# A minibinder for the Ecp2 effector domain of Puccinia graminis

An isoleucine on one strand of the target, an Ecp2 effector domain-containing protein from Puccinia graminis f. sp. tritici, lay against both a strand and the helix of the starting 92-residue minibinder. All structures and binding changes here were computed, not observed.

Target: MTKMAVYTFFFLISLSTRSSILATDKICSATFTANKDDCAKARTFIPYTGPADNQVFDSKDVEKGKSGTCRISVSSKGDAANASASKKDIEAAIDDILSCSNSAGIAVIQGKVGTFEIDISQP

Starting binder: ENIIEIIVDNKKNTLEFIAPPEDITVEATITKDGKVKYKVSDKDGDVIEVYLSPKSSLKTLEFFAEKLAEFVEKRMEAKGKKVKIIIRIKDD

Predicted structure:
């Protein structure tokens, strides 16, 4: 009985670990509320490079998109010279922040290379 | 001046308040997708929420601890109370 329970337990743990693949750390804003329609426009101004089906964010600078009450900032954290993150992951982080009750805050994600900060705040 | 500590434990992936002020409530829960959620609120209903993945970096934990400290300090200052929040990193 004990040995059978150990084998079953290991199989179940392996299946459940896939849920952590999409981990994003975030903090939701306490004081500022962003307009979701403004953010839908603001996010279109973030620069990406590469082909349409595989775009990345690889700027060395803080890049911002602004519209109305919404400012979205994207930047790498740290010193990696070749930092890059997929557009898909940046867009998912933006969606995650928009799910906060105030539609604003900061998310930290791991890119393909390096760590990235996404900040939705007042303009 | 009251001193309040936030302990950053990267091994456990936790942020812990030591002796939070009477007006501040700290709640920690596990979300359905396996994240740790910290909800910090005051008596007036102002709330700040942190969501941590199971494997956050030390830099991210420190950054969010600083944001929580700012929230608490601003709320206590608005009530005429001076506090100093110390962020400590717990070693293994």
């Amino acid at each position: 009985m004990t040995k059978m329970a150990v084998y079953t337990f290991f199989f179940l743990i392996s299946l459940s670990t896939r849920s952590s693949i999409l981990a994003t750390d975030k903090i939701c804003s306490a004081t500022f509320t962003a307009n979701k329609d403004d953010c839908a426009k603001a996010r279109t101004f973030i620069p990406y490079t590469g082909p349409a089906d595989n775009q990345v964010f690889d700027s060395k600078d803080v890049e911002k998109g602004k519209s109305g009450t919404c400012r979205i900032s994207v930047s790498s954290k740290g010193d990696a010279a070749n930092a890059s993150a997929s557009k898909k992951d940046i867009e998912a982080a933006i969606d995650d922040i928009l799910s906060c009750s105030n539609s604003a805050g900061i998310a930290v994600i791991q890119g393909k290379v390096g760590t990235f900060e996404i900040d939705i705040s007042q303009p | 001046e009251n001193i309040i500590e936030i302990i950053v434990d990267n091994k456990k992936n936790t942020l812990e308040f030591i002796a939070p002020p009477e007006d501040i409530t700290v709640e920690a829960t596990i979300t359905k997708d396996g994240k740790v959620k910290y909800k910090v609120s005051d008596k007036d209903g102002d709330v700040i929420e942190v969501y941590l993945s199971p494997k956050s970096s030390l830099k991210t934990l420190e950054f969010f601890a600083e944001k929580l400290a700012e929230f608490v300090e601003k709320r206590m200052e608005a009530k005429g109370k001076k506090v100093k929040i110390i962020i400590r990193i717990k070693d293994d």

Every substitution was made in the binder, on the best design so far, called the parent.

## F71Q

F71, on the binder's helix, rested against target A30. The model estimated that F71Q boosted binding, and this variant became the parent. In a shifted pose, Q71 touched target I27 and hydrogen-bonded to the A30 backbone. An amide can satisfy exposed backbone, as a phenyl ring cannot, which may explain the gain.

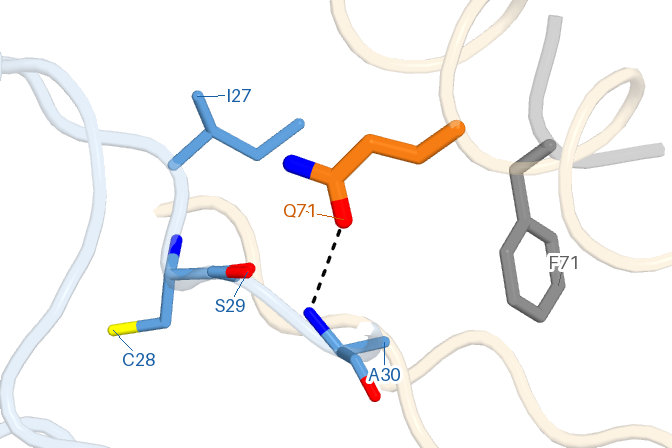
F71Q near target I27 and A30, with the old side chain gray, the new one orange and target residues blue. Dashes in these pictures mark polar contacts in a single prediction; some don't hold up in repeat predictions, and the text doesn't count them.

## F63R

Helix residue F63 covered target I106, V108 and E117. Carrying F63R, the binder formed a far weaker predicted interaction than the parent. Arginine made a salt bridge with target E117 but sat near the positive K77, and the pose moved. The bridge apparently could not repay the repulsion and lost hydrophobic contact.

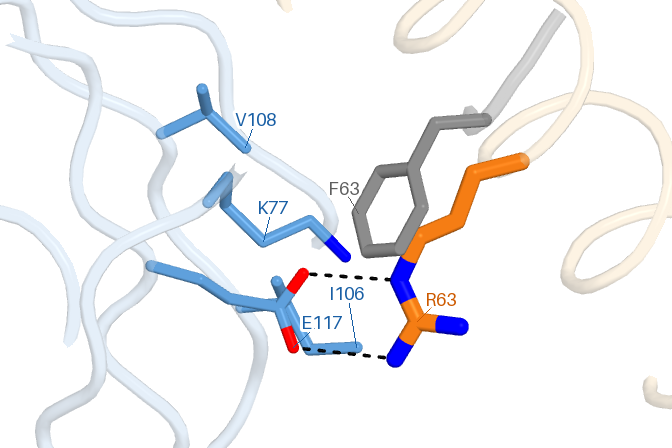
F63R with target K77, I106, V108 and E117.

## Y51P and Q71E

Y51, on the binder's fifth strand, paired backbones with target K26, while Q71 touched target I27 and A30. Given both substitutions, the variant was expected to fall far short of the parent. No reliable pose emerged. Proline lacks the amide hydrogen used in strand pairing, a plausible cause, though Q71E may have contributed.

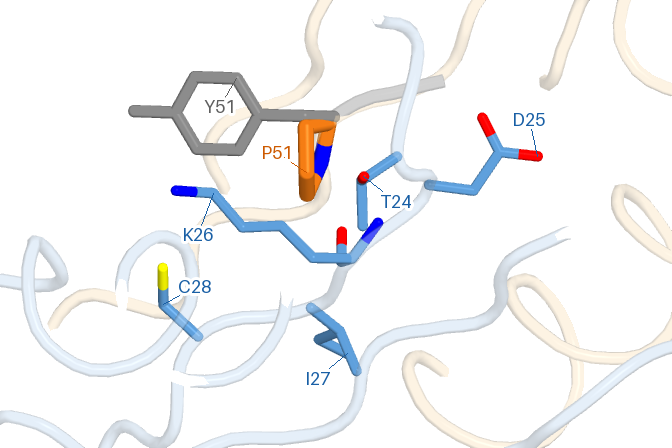
Y51P overlaid on the parent's pose, beside target K26.

## F64L

Helix residue F64 spanned target D25, K26, I27 and V108. F64L pushed predicted binding sharply downward. Leucine reached only D25 and I27, so in this parent the smaller side chain probably left the interface underfilled.

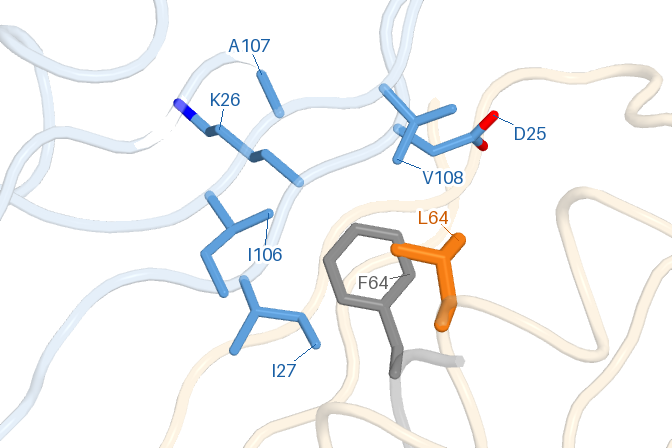
F64L with target D25, K26, I27 and V108.

## V50A and F64L

Here F64L was combined with a substitution at V50, which leaned on target I27 from the fifth strand. The double mutant was predicted to bind far less avidly than the parent. A50 still touched I27, but L64 again missed target K26 and V108. F64L alone had already cost heavily, so alanine's share was unclear.

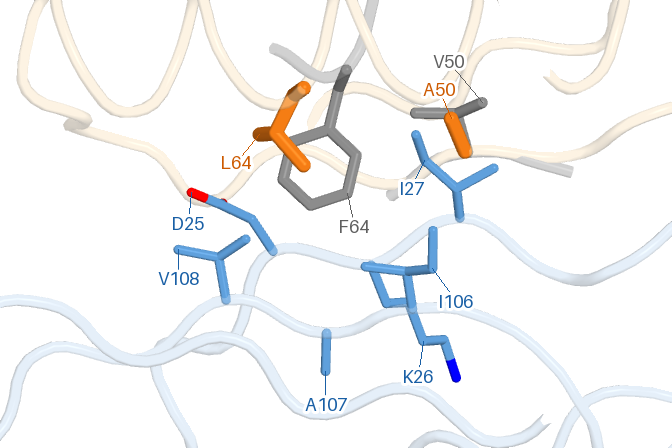
V50A and F64L near target D25, K26, I27 and V108.

## L52E

L52, also on the fifth strand, touched target D25. The model estimated that L52E greatly diminished binding. The variant could not be placed with confidence, perhaps because a glutamate there would be repelled by D25.

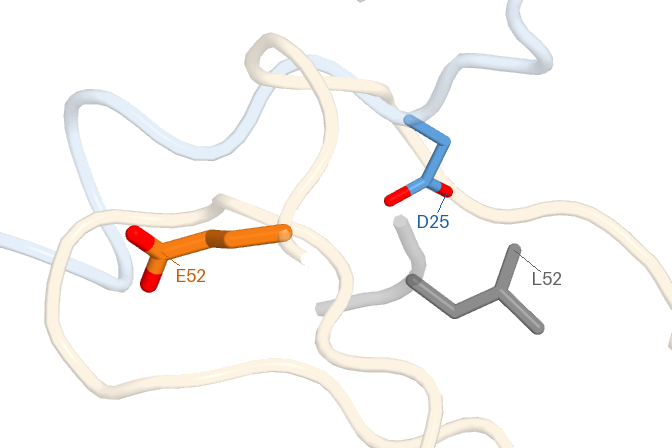
L52E overlaid on the parent's pose, beside target D25.

## Y51K and L68I

Y51 lay along target K26, and helix residue L68 touched target I27. With Y51K and L68I, the computed interaction was much weaker than the parent's, and no dependable pose was found. Lysine could repel K26, and a beta-branched isoleucine could fit the helix poorly, but the effects were not separated.

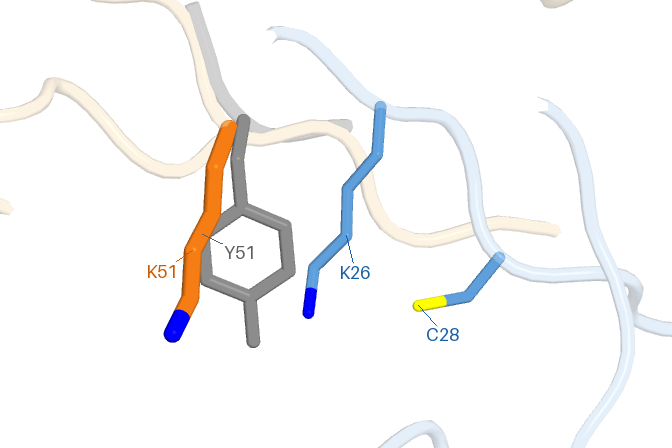
Y51K overlaid on the parent's pose, near target K26 and C28.

## K35R and T60M

K35, on the fourth strand, touched target A23, hydrogen-bonded to the T24 backbone and formed a salt bridge with D96. Helix residue T60 touched target D25. Given K35R and T60M, the variant was expected to surpass the parent, and it was carried forward.

The pose shifted. R35 kept both polar bonds, despite nearing target K26, while M60 reached target K77 and V108. Methionine's longer nonpolar chain may have helped, but neither substitution was tested alone.

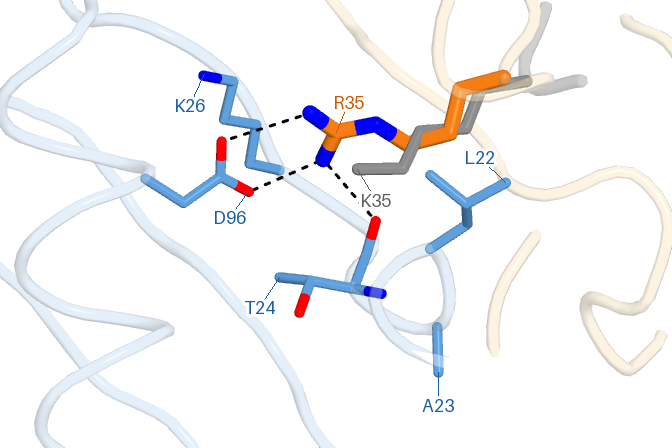
K35R with target A23, T24, K26 and D96.

## K67R

Helix residue K67 lay against target I27 and I106. K67R left predicted binding about where it was, so the parent stayed. In an altered pose, arginine gave up those contacts, bridged to target E117 and approached K77. The gains and losses seemingly cancelled.

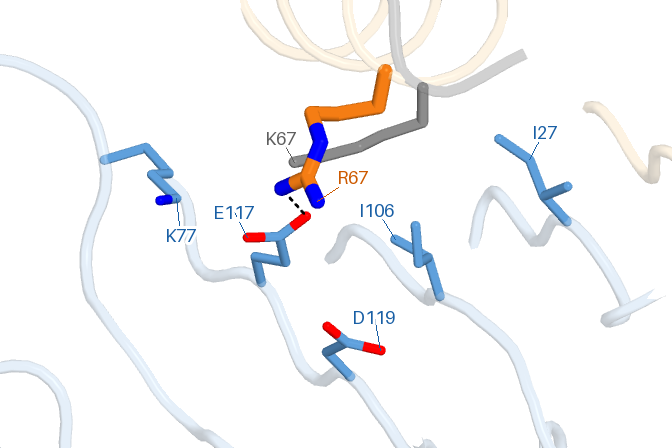
K67R near target I27, K77, I106 and E117, with the parent overlaid on the new pose.

## F63K and F64L

F63 covered target I106 and V108, and F64 covered target D25, K26, I27 and V108. The F63K/F64L mutant was predicted to bind more avidly than the parent, and replaced it.

K63 touched target V108, and L64 again touched only D25 and I27. As the pose shifted, binder K59 gained a salt bridge with target D79, and binder M60 reached target I109. F64L and a positive residue at 63 had each been costly earlier, so their effects evidently depended on context. The new pose, or the presence of M60, may have made the rings dispensable.

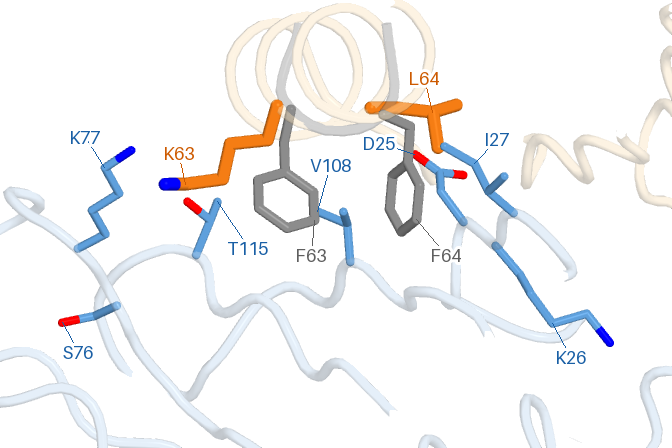
F63K and F64L near target D25, I27 and V108, with the parent overlaid on the new pose.

## K67E

K67 now touched target I106 and formed a salt bridge with E117, close to K77. The model estimated that K67E diminished binding. Glutamate kept the I106 contact but faced E117 with like charge, and binder K59 lost its bridge to target D79. Turning attraction into repulsion was the likely cause.

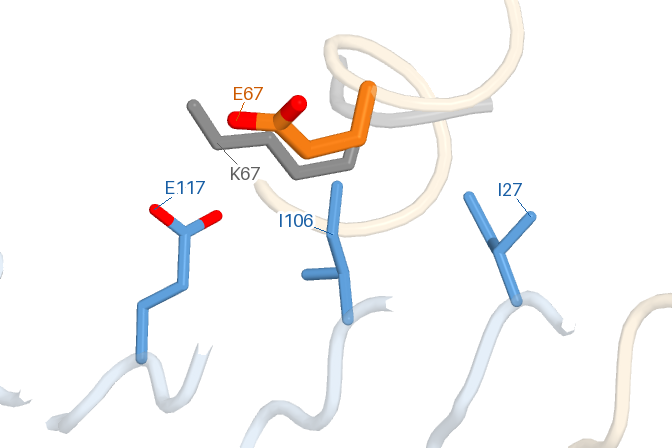
K67E with target I106 and E117.

## L15F and R35W

L15, on the second strand, grazed target Y7 and F9, while R35 bonded to the target's T24 backbone and D96. Carrying L15F and R35W, the binder formed a far weaker predicted interaction than the parent. F15 made no lasting contact, and W35 lay on target L22, A23 and T24 without either polar bond. Losing those bonds probably mattered, although L15F could share the blame.

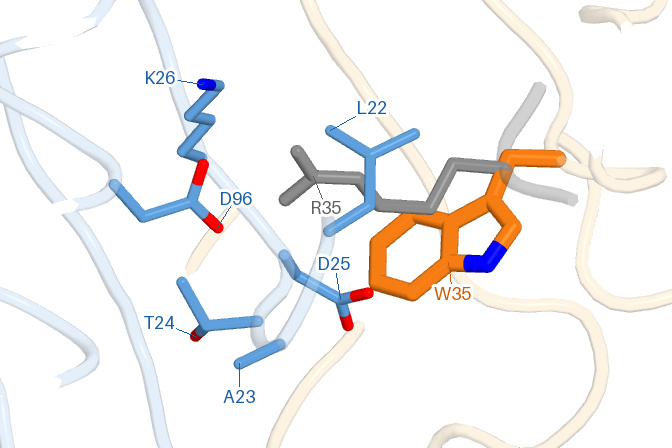
R35W with target L22, A23, T24 and D96.

## A19L and S53V

A19, on the second strand, paired backbones with target A5. Loop residue S53 touched target A23 and hydrogen-bonded to L22 and D25. Given A19L and S53V, the variant was expected to fall well below the parent, and it had no trustworthy pose. Valine lacks serine's hydroxyl and leucine adds bulk beside paired strands, so either could have been responsible.

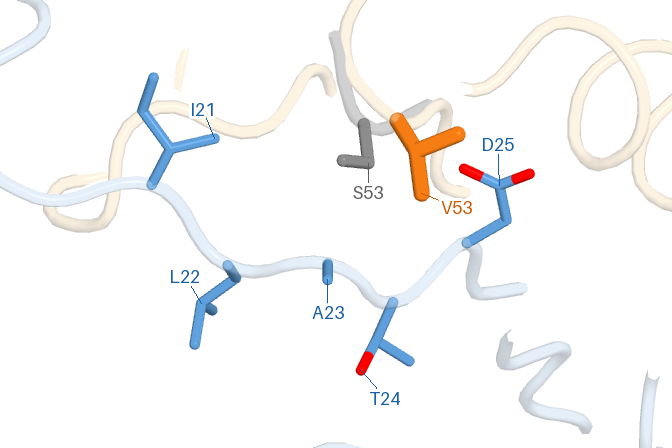
S53V overlaid on the parent's pose, near target L22, A23 and D25.

## V50I

Binder V50 still rested on target I27. V50I pushed predicted binding downward. Isoleucine kept that contact, and the contacts did not explain the decline.

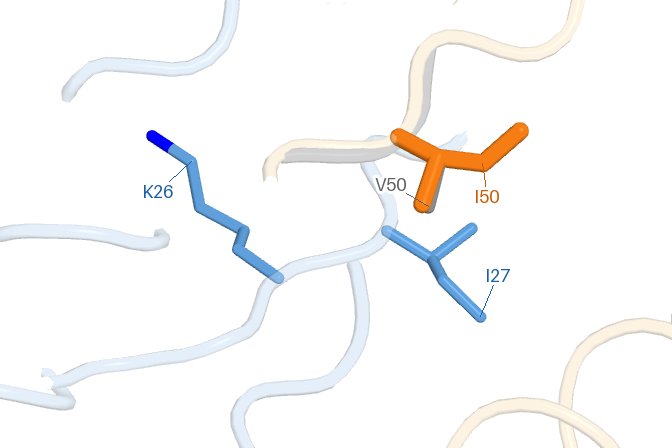
V50I beside target K26 and I27.

## L15V and F17V

L15 brushed target Y7 and F9, while its strand neighbour F17 lay against Y7 and paired with its backbone. The L15V/F17V mutant was predicted to bind less avidly than the parent. V15 had no stable contact and V17 only skimmed target V6. Losing the pairing with Y7 was a plausible reason, though neither substitution was isolated.

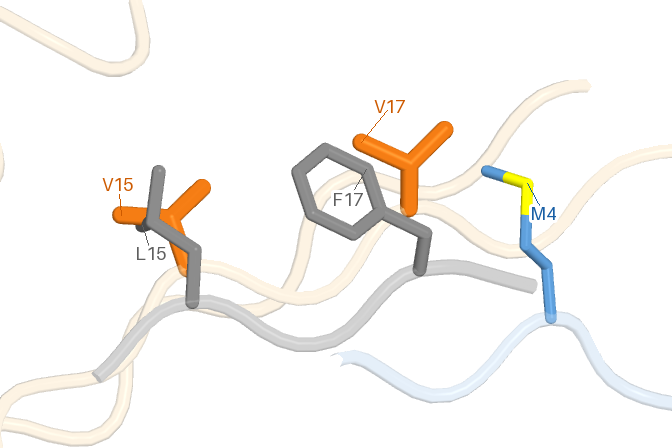
L15V and F17V near target M4, with the parent overlaid on the new pose.

## I30K and M60Q

I30, on the third strand, touched target F11, and M60 covered target V108, I109 and Q110. The model estimated that I30K with M60Q left binding roughly unchanged, so the parent was kept. K30 lost contact with the target. Q60 retained methionine's contacts and added hydrogen bonds to the backbones of target A23 and V108, which may have offset that loss.

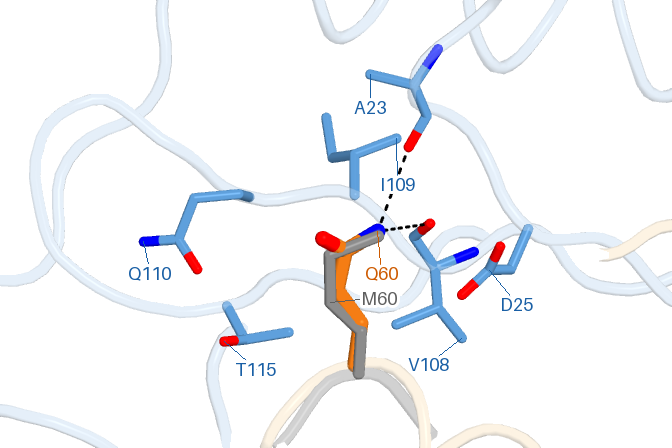
M60Q with target A23, V108, I109 and Q110.

## The resulting design

The best design carried K35R, T60M, F63K, F64L and F71Q. It was predicted to bind far better than the start, with a confidently modelled interface, although Q71 was no longer among its contacts.

Final binder: ENIIEIIVDNKKNTLEFIAPPEDITVEATITKDGRVKYKVSDKDGDVIEVYLSPKSSLKMLEKLAEKLAEQVEKRMEAKGKKVKIIIRIKDD

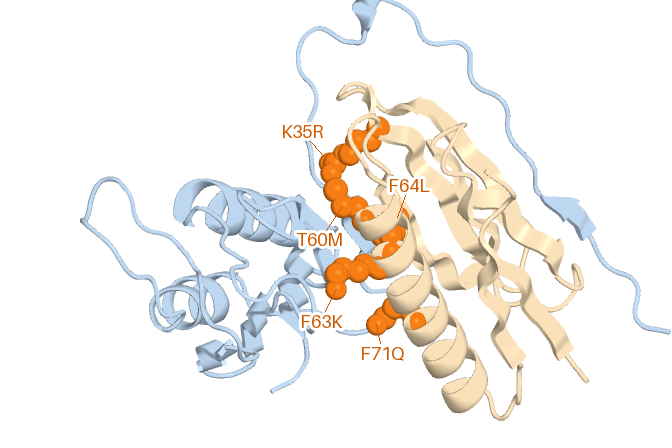
The final complex, with the target pale blue, the binder pale orange and side chains that differ from the start as orange spheres.

## What the target wants from a binder

The predictions favored strand pairing at two sites: binder E49 and Y51 with target C28 and K26, and binder F17 and A19 with target Y7 and A5. Valine suited position 50, against target I27. The better designs also kept serine at 53 and a positive hydrogen-bond donor at 35, facing target T24 and D96.

On the helix, the predictions favored a long neutral side chain at 60, over target V108 to Q110, and a positive one at 67, near target E117. Positions 63 and 64 worked as two phenylalanines or, with R35 and M60 present, as lysine and leucine. The predictions argued against acids at 52 or 67 and isoleucine at 50. With less certainty, since they came from paired substitutions, they also disfavored proline or lysine at 51, tryptophan at 35 and valine at 17 or 53.